User: My target is carboxymuconolactone decarboxylase from Halobacteria, and I have a 65-residue minibinder.

Target: MARIDLPQQSDLPDEYQYLLGDDALGELELLQGIGANPRVLQTYMRHGTALWEHAGLASRDVELVILAVARELRSEYEWHQHVGLARDVGVEPDEIRAIAADCREAFAPADRALIDYARRAARRAVDEDTHDALAEHVGEETAAGVATLVGHYVGTAVVIDALALRPETEFVGWEPDDETIETYDDA

Starting design: RRRRRRLRERARRLVEEVKREYEEKGGKLSPKQLEFLEDILLFFQAFGVFRAFTAEQIRRMLGIR

Computed backbone of the complex, before any changes:
């Protein structure tokens, strides 16, 4: 049960209503919860999209970072929402399970450097070697984008927890089988 | 996941259609109007939200015909 009243689209001032789905369609509790402050919701969403557009990563690689952060923080909400989204952009089921199990051997060097970085950044434990390994693969500009992307999803996990926000469906699991990944009810 | 991909592709085509048609009629979208269109495209991508717009709804939100 959320700790804050969750506005519907029609509860927002007219200029902000486009930020939430139609009342009949429903909406993610994350967006509704932040939407109690519509200005913050708008800028939160714009910041998130700027990271997707400009961090310097392909969409698949963005989802690797998000899954790594979600697993590191044990954010069931973020994991649940992003397993399906990761599939949409080409993260394979065995890769999802490998992130959950911290099986680094499943990943090519560039992917491994990115995932390792995301985990350490989420713990505020990036060291010189971890930074250098990432920057060698993606360059310093993208490394700054990745650090910021991690921060965004760490902050999102904080908001979810602080407001007791919940996904609408049963948690997909940390190491779901292929069928579950393809059929669970938040894909 | 096919549903999300189809909706995203539809949204992209719809935004481009509205923008193209307005510009072909001599219209010029303001920076704020362009930000609104960008929000529509990018929020779907970043947050996985399901939004179904029509060209008429987009024009109304932009304040154009």
């Amino acid at each position: 049960m959320a700790r804050i009243d969750l506005p519907q689209q029609s509860d927002l001032p007219d200029e902000y209503q486009y930020l939430l789905g139609d009342d009949a369609l429903g909406e993610l509790e994350l967006l509704q919860g932040i939407g109690a402050n519509p200005r913050v919701l708008q800028t939160y969403m714009r910041h998130g999209t700027a990271l997707w557009e400009h961090a310097g990563l392909a969409s698949r690689d963005v989802e690797l970072v998000i899954l790594a952060v979600a697993r590191e923080l044990r954010s069931e909400y973020e994991w649940h929402q992003h397993v399906g989204l990761a599939r949409d952009v080409g993260v394979e089921p065995d890769e999802i399970r490998a992130i959950a199990a911290d099986c680094r051997e499943a990943f090519a060097p560039a992917d491994r450097a990115l995932i390792d970085y995301a985990r350490r950044a989420a713990r505020r434990a990036v060291d010189e070697d971890t930074h250098d390994a990432l920057a060698e693969h993606v360059g310093e500009e993208t490394a700054a984008g990745v650090a910021t992307l991690v921060g965004h999803y760490v902050g999102t996990a904080v908001v979810i927890d602080a407001l007791a926000l919940r996904p609408e469906t049963e948690f997909v699991g940390w190491e779901p089988d292929d069928e579950t990944i393809e059929t669970y009810d938040d894909a | 996941r096919r549903r999300r991909r189809r909706l995203r592709e539809r949204a992209r085509r719809l935004v481009e259609e509205v923008k193209r048609e307005y510009e072909e009629k001599g219209g010029k979208l303001s920076p704020k109007q362009l930000e609104f269109l960008e929000d529509i495209l990018l929020f779907f991508q970043a947050f996985g939200v399901f939004r179904a717009f029509t060209a008429e709804q987009i024009r109304r939100m932009l304040g154009i015909r």

How does the binder sit?

Model: Every structure and binding outcome here is computed, with nothing measured. On the binder's second helix, E35 and D39 form salt bridges with target R46, D39 hydrogen-bonds to target Y18, and F43 rests against target L19, M45, R46 and T49. In the following loop, F47 meets target L31, Y44 and M45, and R51 pairs with target E27. The binder's N-terminal end lies by target D88.

User: True or false: relative to the starting design, R1N with R4V would favor binding.

Model: False; predicted binding is about the same, so the start remains the running best. These N-terminal arginines give up salt bridges with target E182 and D88. N1 hydrogen-bonds to the backbone of target D88 and removes a positive charge near target R87, which may compensate.

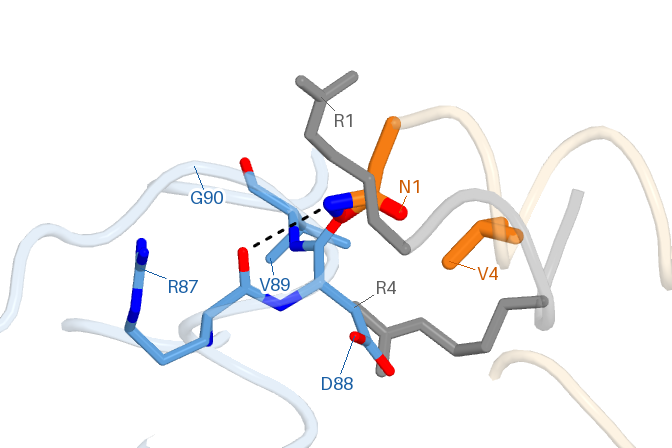
R1N and R4V near target R87, D88 and V89, with old side chains gray, new ones orange and target residues blue. Throughout, dashed lines are the polar contacts of just the one model drawn; the discussion ignores those that don't recur across predictions.

User: True or false: compared with the running best, D39L changes binding very little.

Model: False; predicted binding deteriorates, and the mutation is dropped. No reliable pose emerges, but leucine cannot supply the aspartate's hydrogen bond to target Y18 or its salt bridge with target R46, a likely cause.

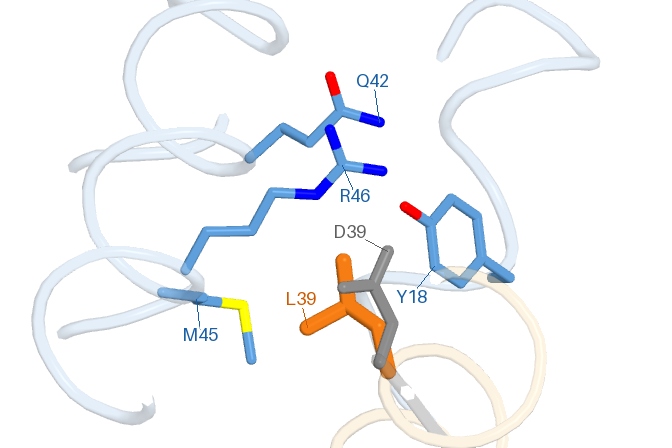
D39L, overlaid on the earlier pose, beside target Y18 and R46.

User: Is F47I with R51M something I'd regret ordering, binding-wise?

Model: Probably; modelled binding gets worse, and the candidate cannot be placed with confidence. The loop loses both the ring against target L31, Y44 and M45 and the charge paired with target E27. Either could be responsible.

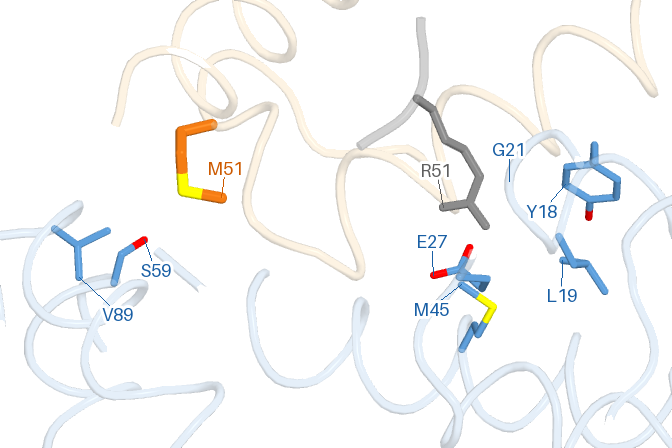
R51M, overlaid on the earlier pose, with target Y18, L19 and E27.

User: Does the R2S, M61Y candidate represent an improvement in binding?

Model: Yes, a predicted improvement, and it becomes the running best. In helix 3, M61 has no lasting contact, whereas Y61 lies against target Q17 and Y18. Binder R4 also gains a salt bridge with target D185. Position 2 stays off the target, so the new ring is the likelier contributor, though it is not tested alone.

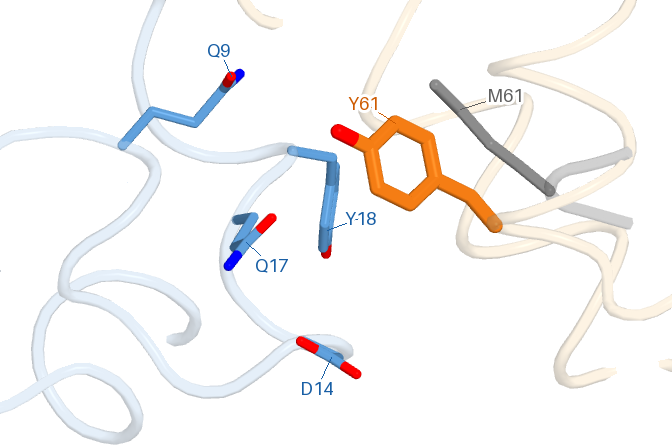
M61Y with target Q9, Q17 and Y18.

User: True or false: R3F, D39Q, A46V and G48N together would favor binding.

Model: False; they are expected to disfavor it, and the pose is uncertain. Q39 lacks the charge that pairs with target R46, and V46 may crowd target T49 and W52. Binder R3 and G48 only graze the target beforehand, but no single mutation can be blamed.

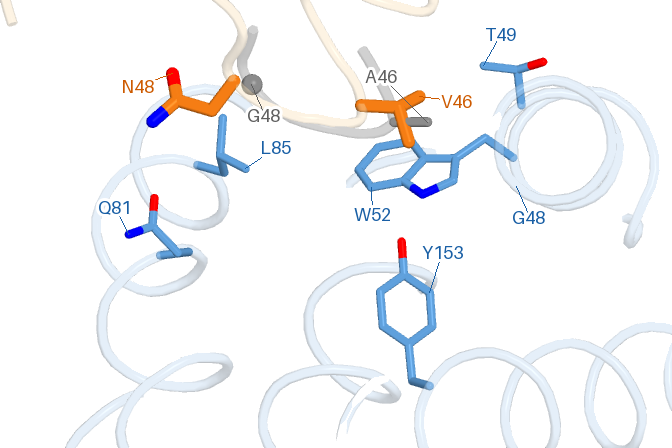
A46V and G48N with target T49, W52 and L85.

User: True or false: L42H with F50Y changes binding very little.

Model: True, as predicted, and neither is kept. In helix 2, H42 retains leucine's contacts with target T49 and E53 and adds a hydrogen bond to the latter, without evident benefit. Loop position 50 loses only a glancing contact with target L25.

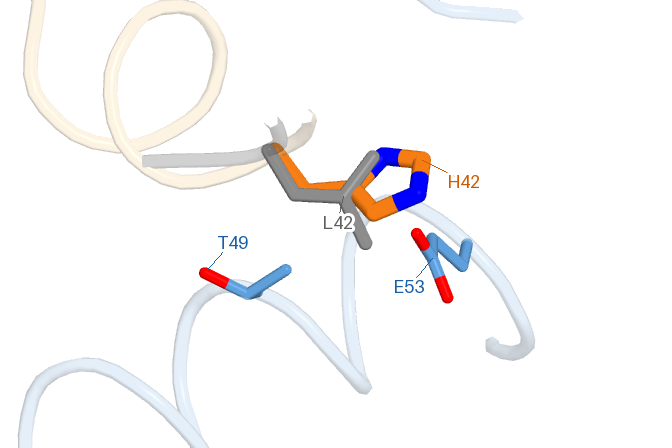
L42H beside target T49 and E53.

User: Would I regret ordering F53W?

Model: Not really; computed binding is essentially unchanged, and the running best stands. The larger loop ring leans on target Y18, which phenylalanine only brushes. Meanwhile binder R4 loses its links to target G84 and D185, perhaps cancelling any gain.

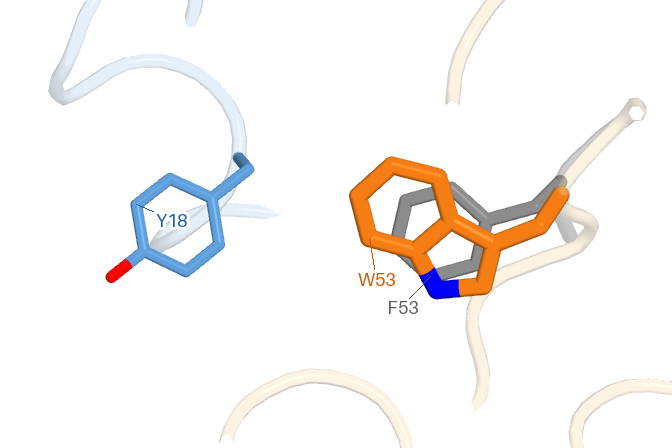
F53W beside target Y18.

User: Is the candidate with R3Y, F36I, L42N and Y61F an improvement?

Model: Yes, a large predicted improvement, and all four carry forward. F61 reaches target Q9 as well as Q17 and Y18. I36 keeps the old contact with target Y18, binder I40 joins it, and binder K32 pairs with target E15. N42 keeps target T49 but loses E53, and Y3 has no stable partner. A smaller side chain at 36 may let helix 2 settle better, but the credit cannot be divided.

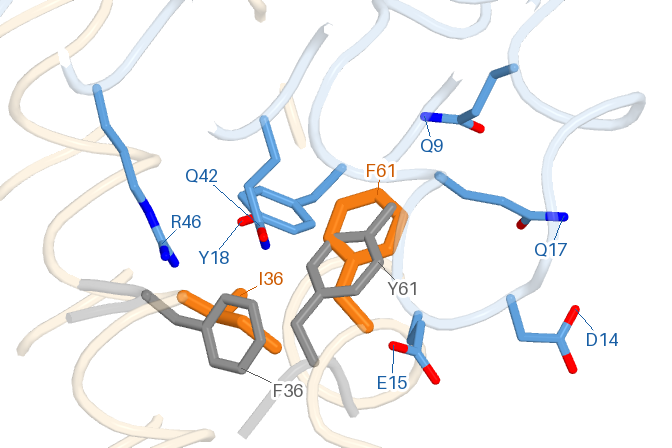
Y61F and F36I with target Q9, E15, Q17 and Y18.

User: True or false: R1M, Y3R, R13K and V49P would favor binding over the running best.

Model: False; modelled binding is about level, so none is kept. The new residues at 1, 3 and 13 hold no contact, and their predecessors offer little. P49 gives up valine's loop contacts with target L28 and L31, possibly offset by a new salt bridge from binder R8 to target E53.

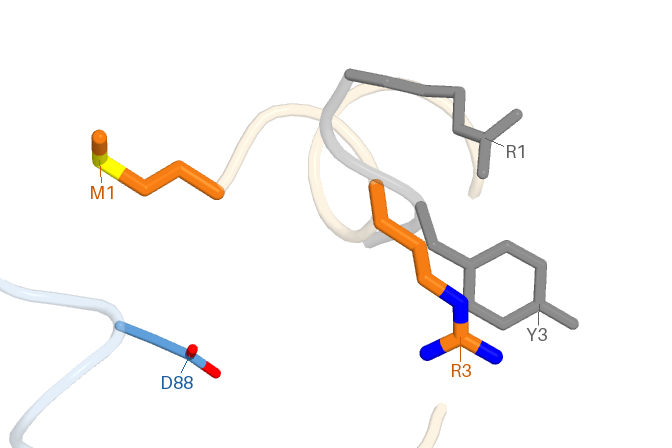
R1M and Y3R with target D88.

User: True or false: E35P with R51L makes little difference to binding.

Model: False; predicted binding deteriorates sharply. P35 loses the salt bridge with target R46, and proline may distort helix 2. L51 still touches target L20 but forfeits the salt bridge with target E27 and the hydrogen bond to target L19's backbone. Binder K32 also parts from target E15.

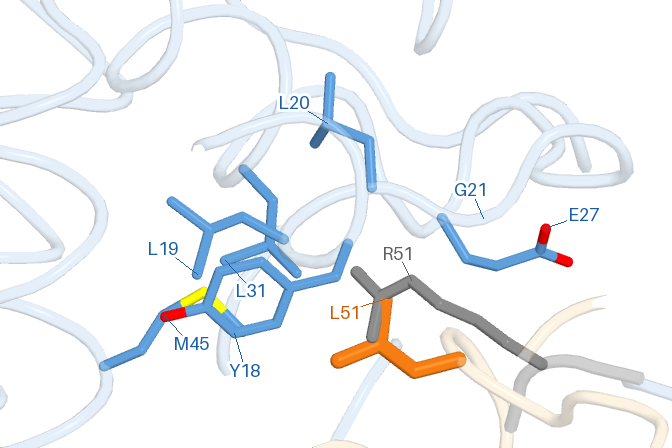
R51L with target L19, L20 and E27.

User: Is the combination S30T, G48P and F61Y one I'd regret ordering?

Model: No, it improves predicted binding and becomes the running best. Y61 keeps the ring contacts and adds a hydrogen bond to target Q9. In the loop, P48 sits against target L85, which glycine hardly reaches, while position 30 stays clear. Binder Y3 gains a backbone hydrogen bond to target D88, and R4 engages target W52 and E63, although R51 loses target E27. Both the hydroxyl and a stiffer loop could help.

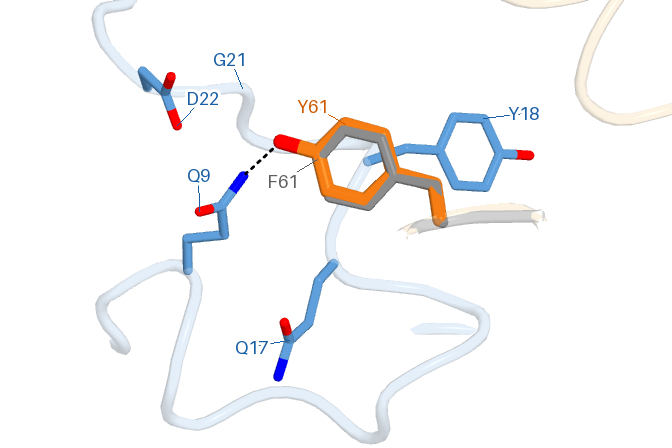
F61Y with target Q9, Q17 and Y18.

User: Do Y3K, N42S, A46F and A52D amount to an improvement?

Model: No, a predicted regression. F46 touches target T49, W52 and E53, but neighbouring F47 loses target Y44, and P48 loses target L85, suggesting that the bulk displaces the loop. K3 also drops the hydrogen bond to target D88. Positions 42 and 52 have little contact either way.

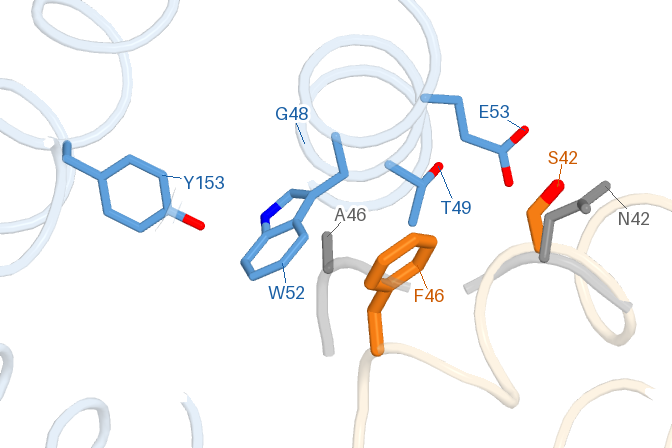
A46F and N42S with target T49, W52 and E53.

User: True or false: N42R, F43V, F47V and F50Y would favor binding.

Model: False; they are predicted to disfavor it strongly, and the pose shifts. V43 keeps only target M45, V47 moves to target W52 and L85, and Y50 lacks phenylalanine's contacts with target L19 and M45. Salt bridges from R42 and R51 to target E53 and E27 apparently cannot replace the lost aromatic packing.

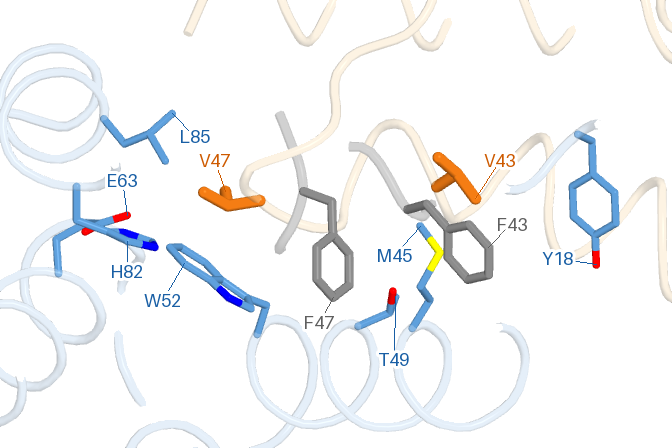
F47V and F43V with target M45, W52 and L85.

User: True or false: R4F, F43E, Q45W and V49W leave binding much as it is.

Model: False; computed binding falls steeply, with no trustworthy pose. E43 would put a charge against hydrophobic target L19 and M45, and F4 cannot keep arginine's salt bridges with target E63 and D88. The tryptophans add bulk where contact is light. Any of these might contribute.

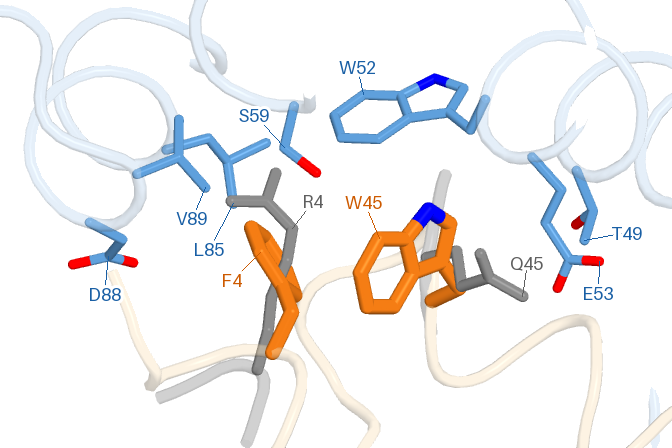
R4F and Q45W with target W52, E53 and D88.

User: Would I regret ordering Y3K with R60L?

Model: Probably; binding is expected to weaken. In helix 3, L60 loses arginine's hydrogen bond to target Q17. K3 merely skims target D88 and the acidic tail, without the earlier backbone hydrogen bond, and binder R4 lets go of target W52, E63 and D88. Either end could explain it.

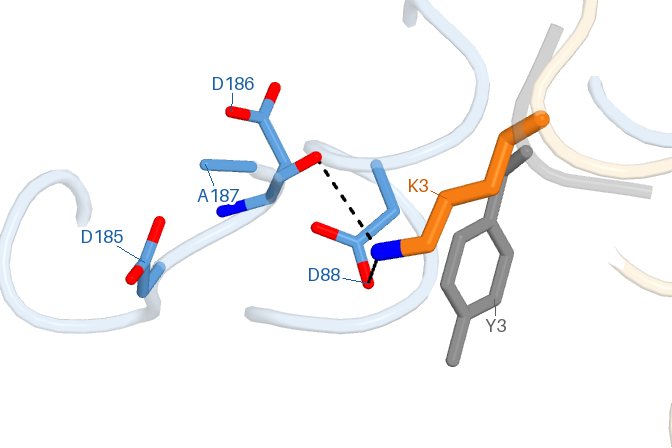
Y3K with target D88, D185, D186 and A187.

User: Does F50R represent an improvement?

Model: Yes, a predicted improvement, making it the running best. This loop position leaves target L19 and M45 for A24 and A187, and its backbone hydrogen-bonds to that of target D23. Binder F43, F47 and P48 all gain target L25, while Y3 and R4 lose contacts. The benefit seems to come from a better fit between the loops, since R50 forms no salt bridge.

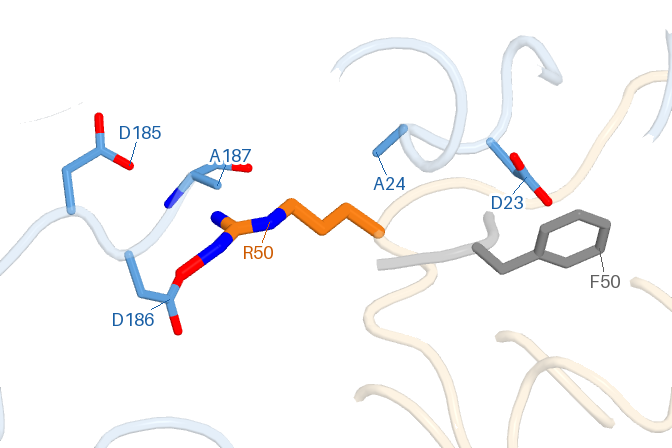
F50R with target D23, A24 and A187.

User: True or false: relative to the running best, I36W with R50Y would favor binding.

Model: False; modelled binding is far worse. W36 adds target E15 to its contact with Y18, while Y50 abandons target D23 and A24 for M45 and the backbone of Y18. The pose shifts, and binder F43, F47 and P48 lose target L25. Either mutation could be upsetting the fit.

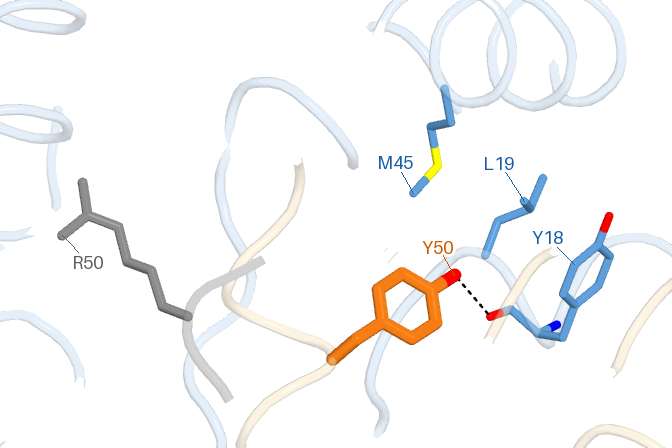
R50Y with target Y18, L19 and M45.

User: True or false: F53P changes binding very little.

Model: False; predicted binding declines. F53 now lies along target G21, D22 and D23, and proline keeps none of that. Binder R51 also loses its backbone hydrogen bond with target D23, and P48 loses target L25, so the ring probably supports the surrounding loop.

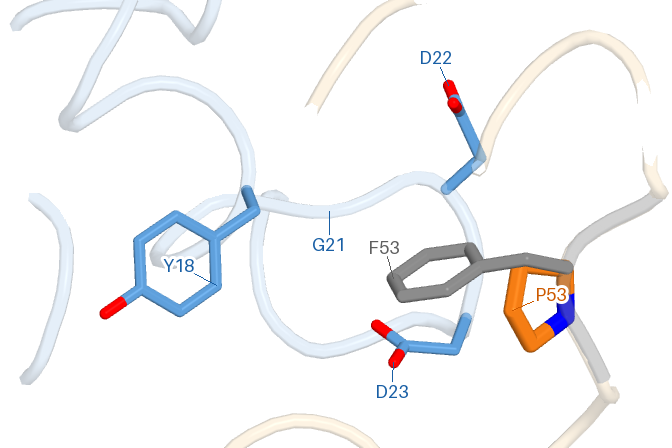
F53P with target G21, D22 and D23.

User: Which design comes out best overall?

Model: The F50R candidate, which has a confidently modelled interface and is predicted to bind far better than the start. It carries R2S, R3Y, S30T, F36I, L42N, G48P, F50R and M61Y.

Final design: RSYRRRLRERARRLVEEVKREYEEKGGKLTPKQLEILEDILNFFQAFPVRRAFTAEQIRRYLGIR

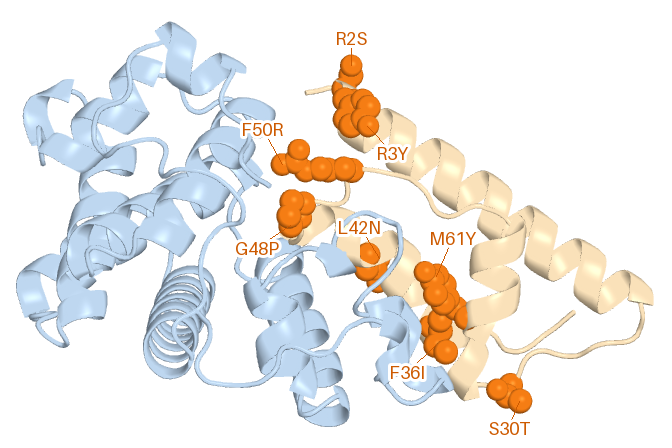
The final complex, with the target pale blue, the binder pale orange and side chains that differ from the start as orange spheres.

User: What does this target want from a binder?

Model: The predictions favor a hydrophobic centre with charged partners around it. Binder F43 and F47 supply rings against target L19, L25, L31, Y44 and M45. Acids at 35 and 39 pair with target R46, while R4, K32 and R51 meet target D88, E15 and E27.

They also favor isoleucine at 36 and an aromatic ring at 61 against target Y18, with tyrosine adding hydrogen bonds, and a small residue at 46 beside target W52. In the loop, P48, R50 and F53 fit the target stretch from G21 to L28, and nearby R60 pairs with target D22. Positions 1 and 42 appear tolerant.

They disfavor leucine at 39 and proline at 53, each tested alone. Combined mutations also argue, less directly, against shrinking the central rings, a charge at 43, proline at 35, added bulk at 36 or 46, and hydrophobic replacements for R51. A new salt bridge or hydrogen bond is not expected to help if the central packing is lost along the way.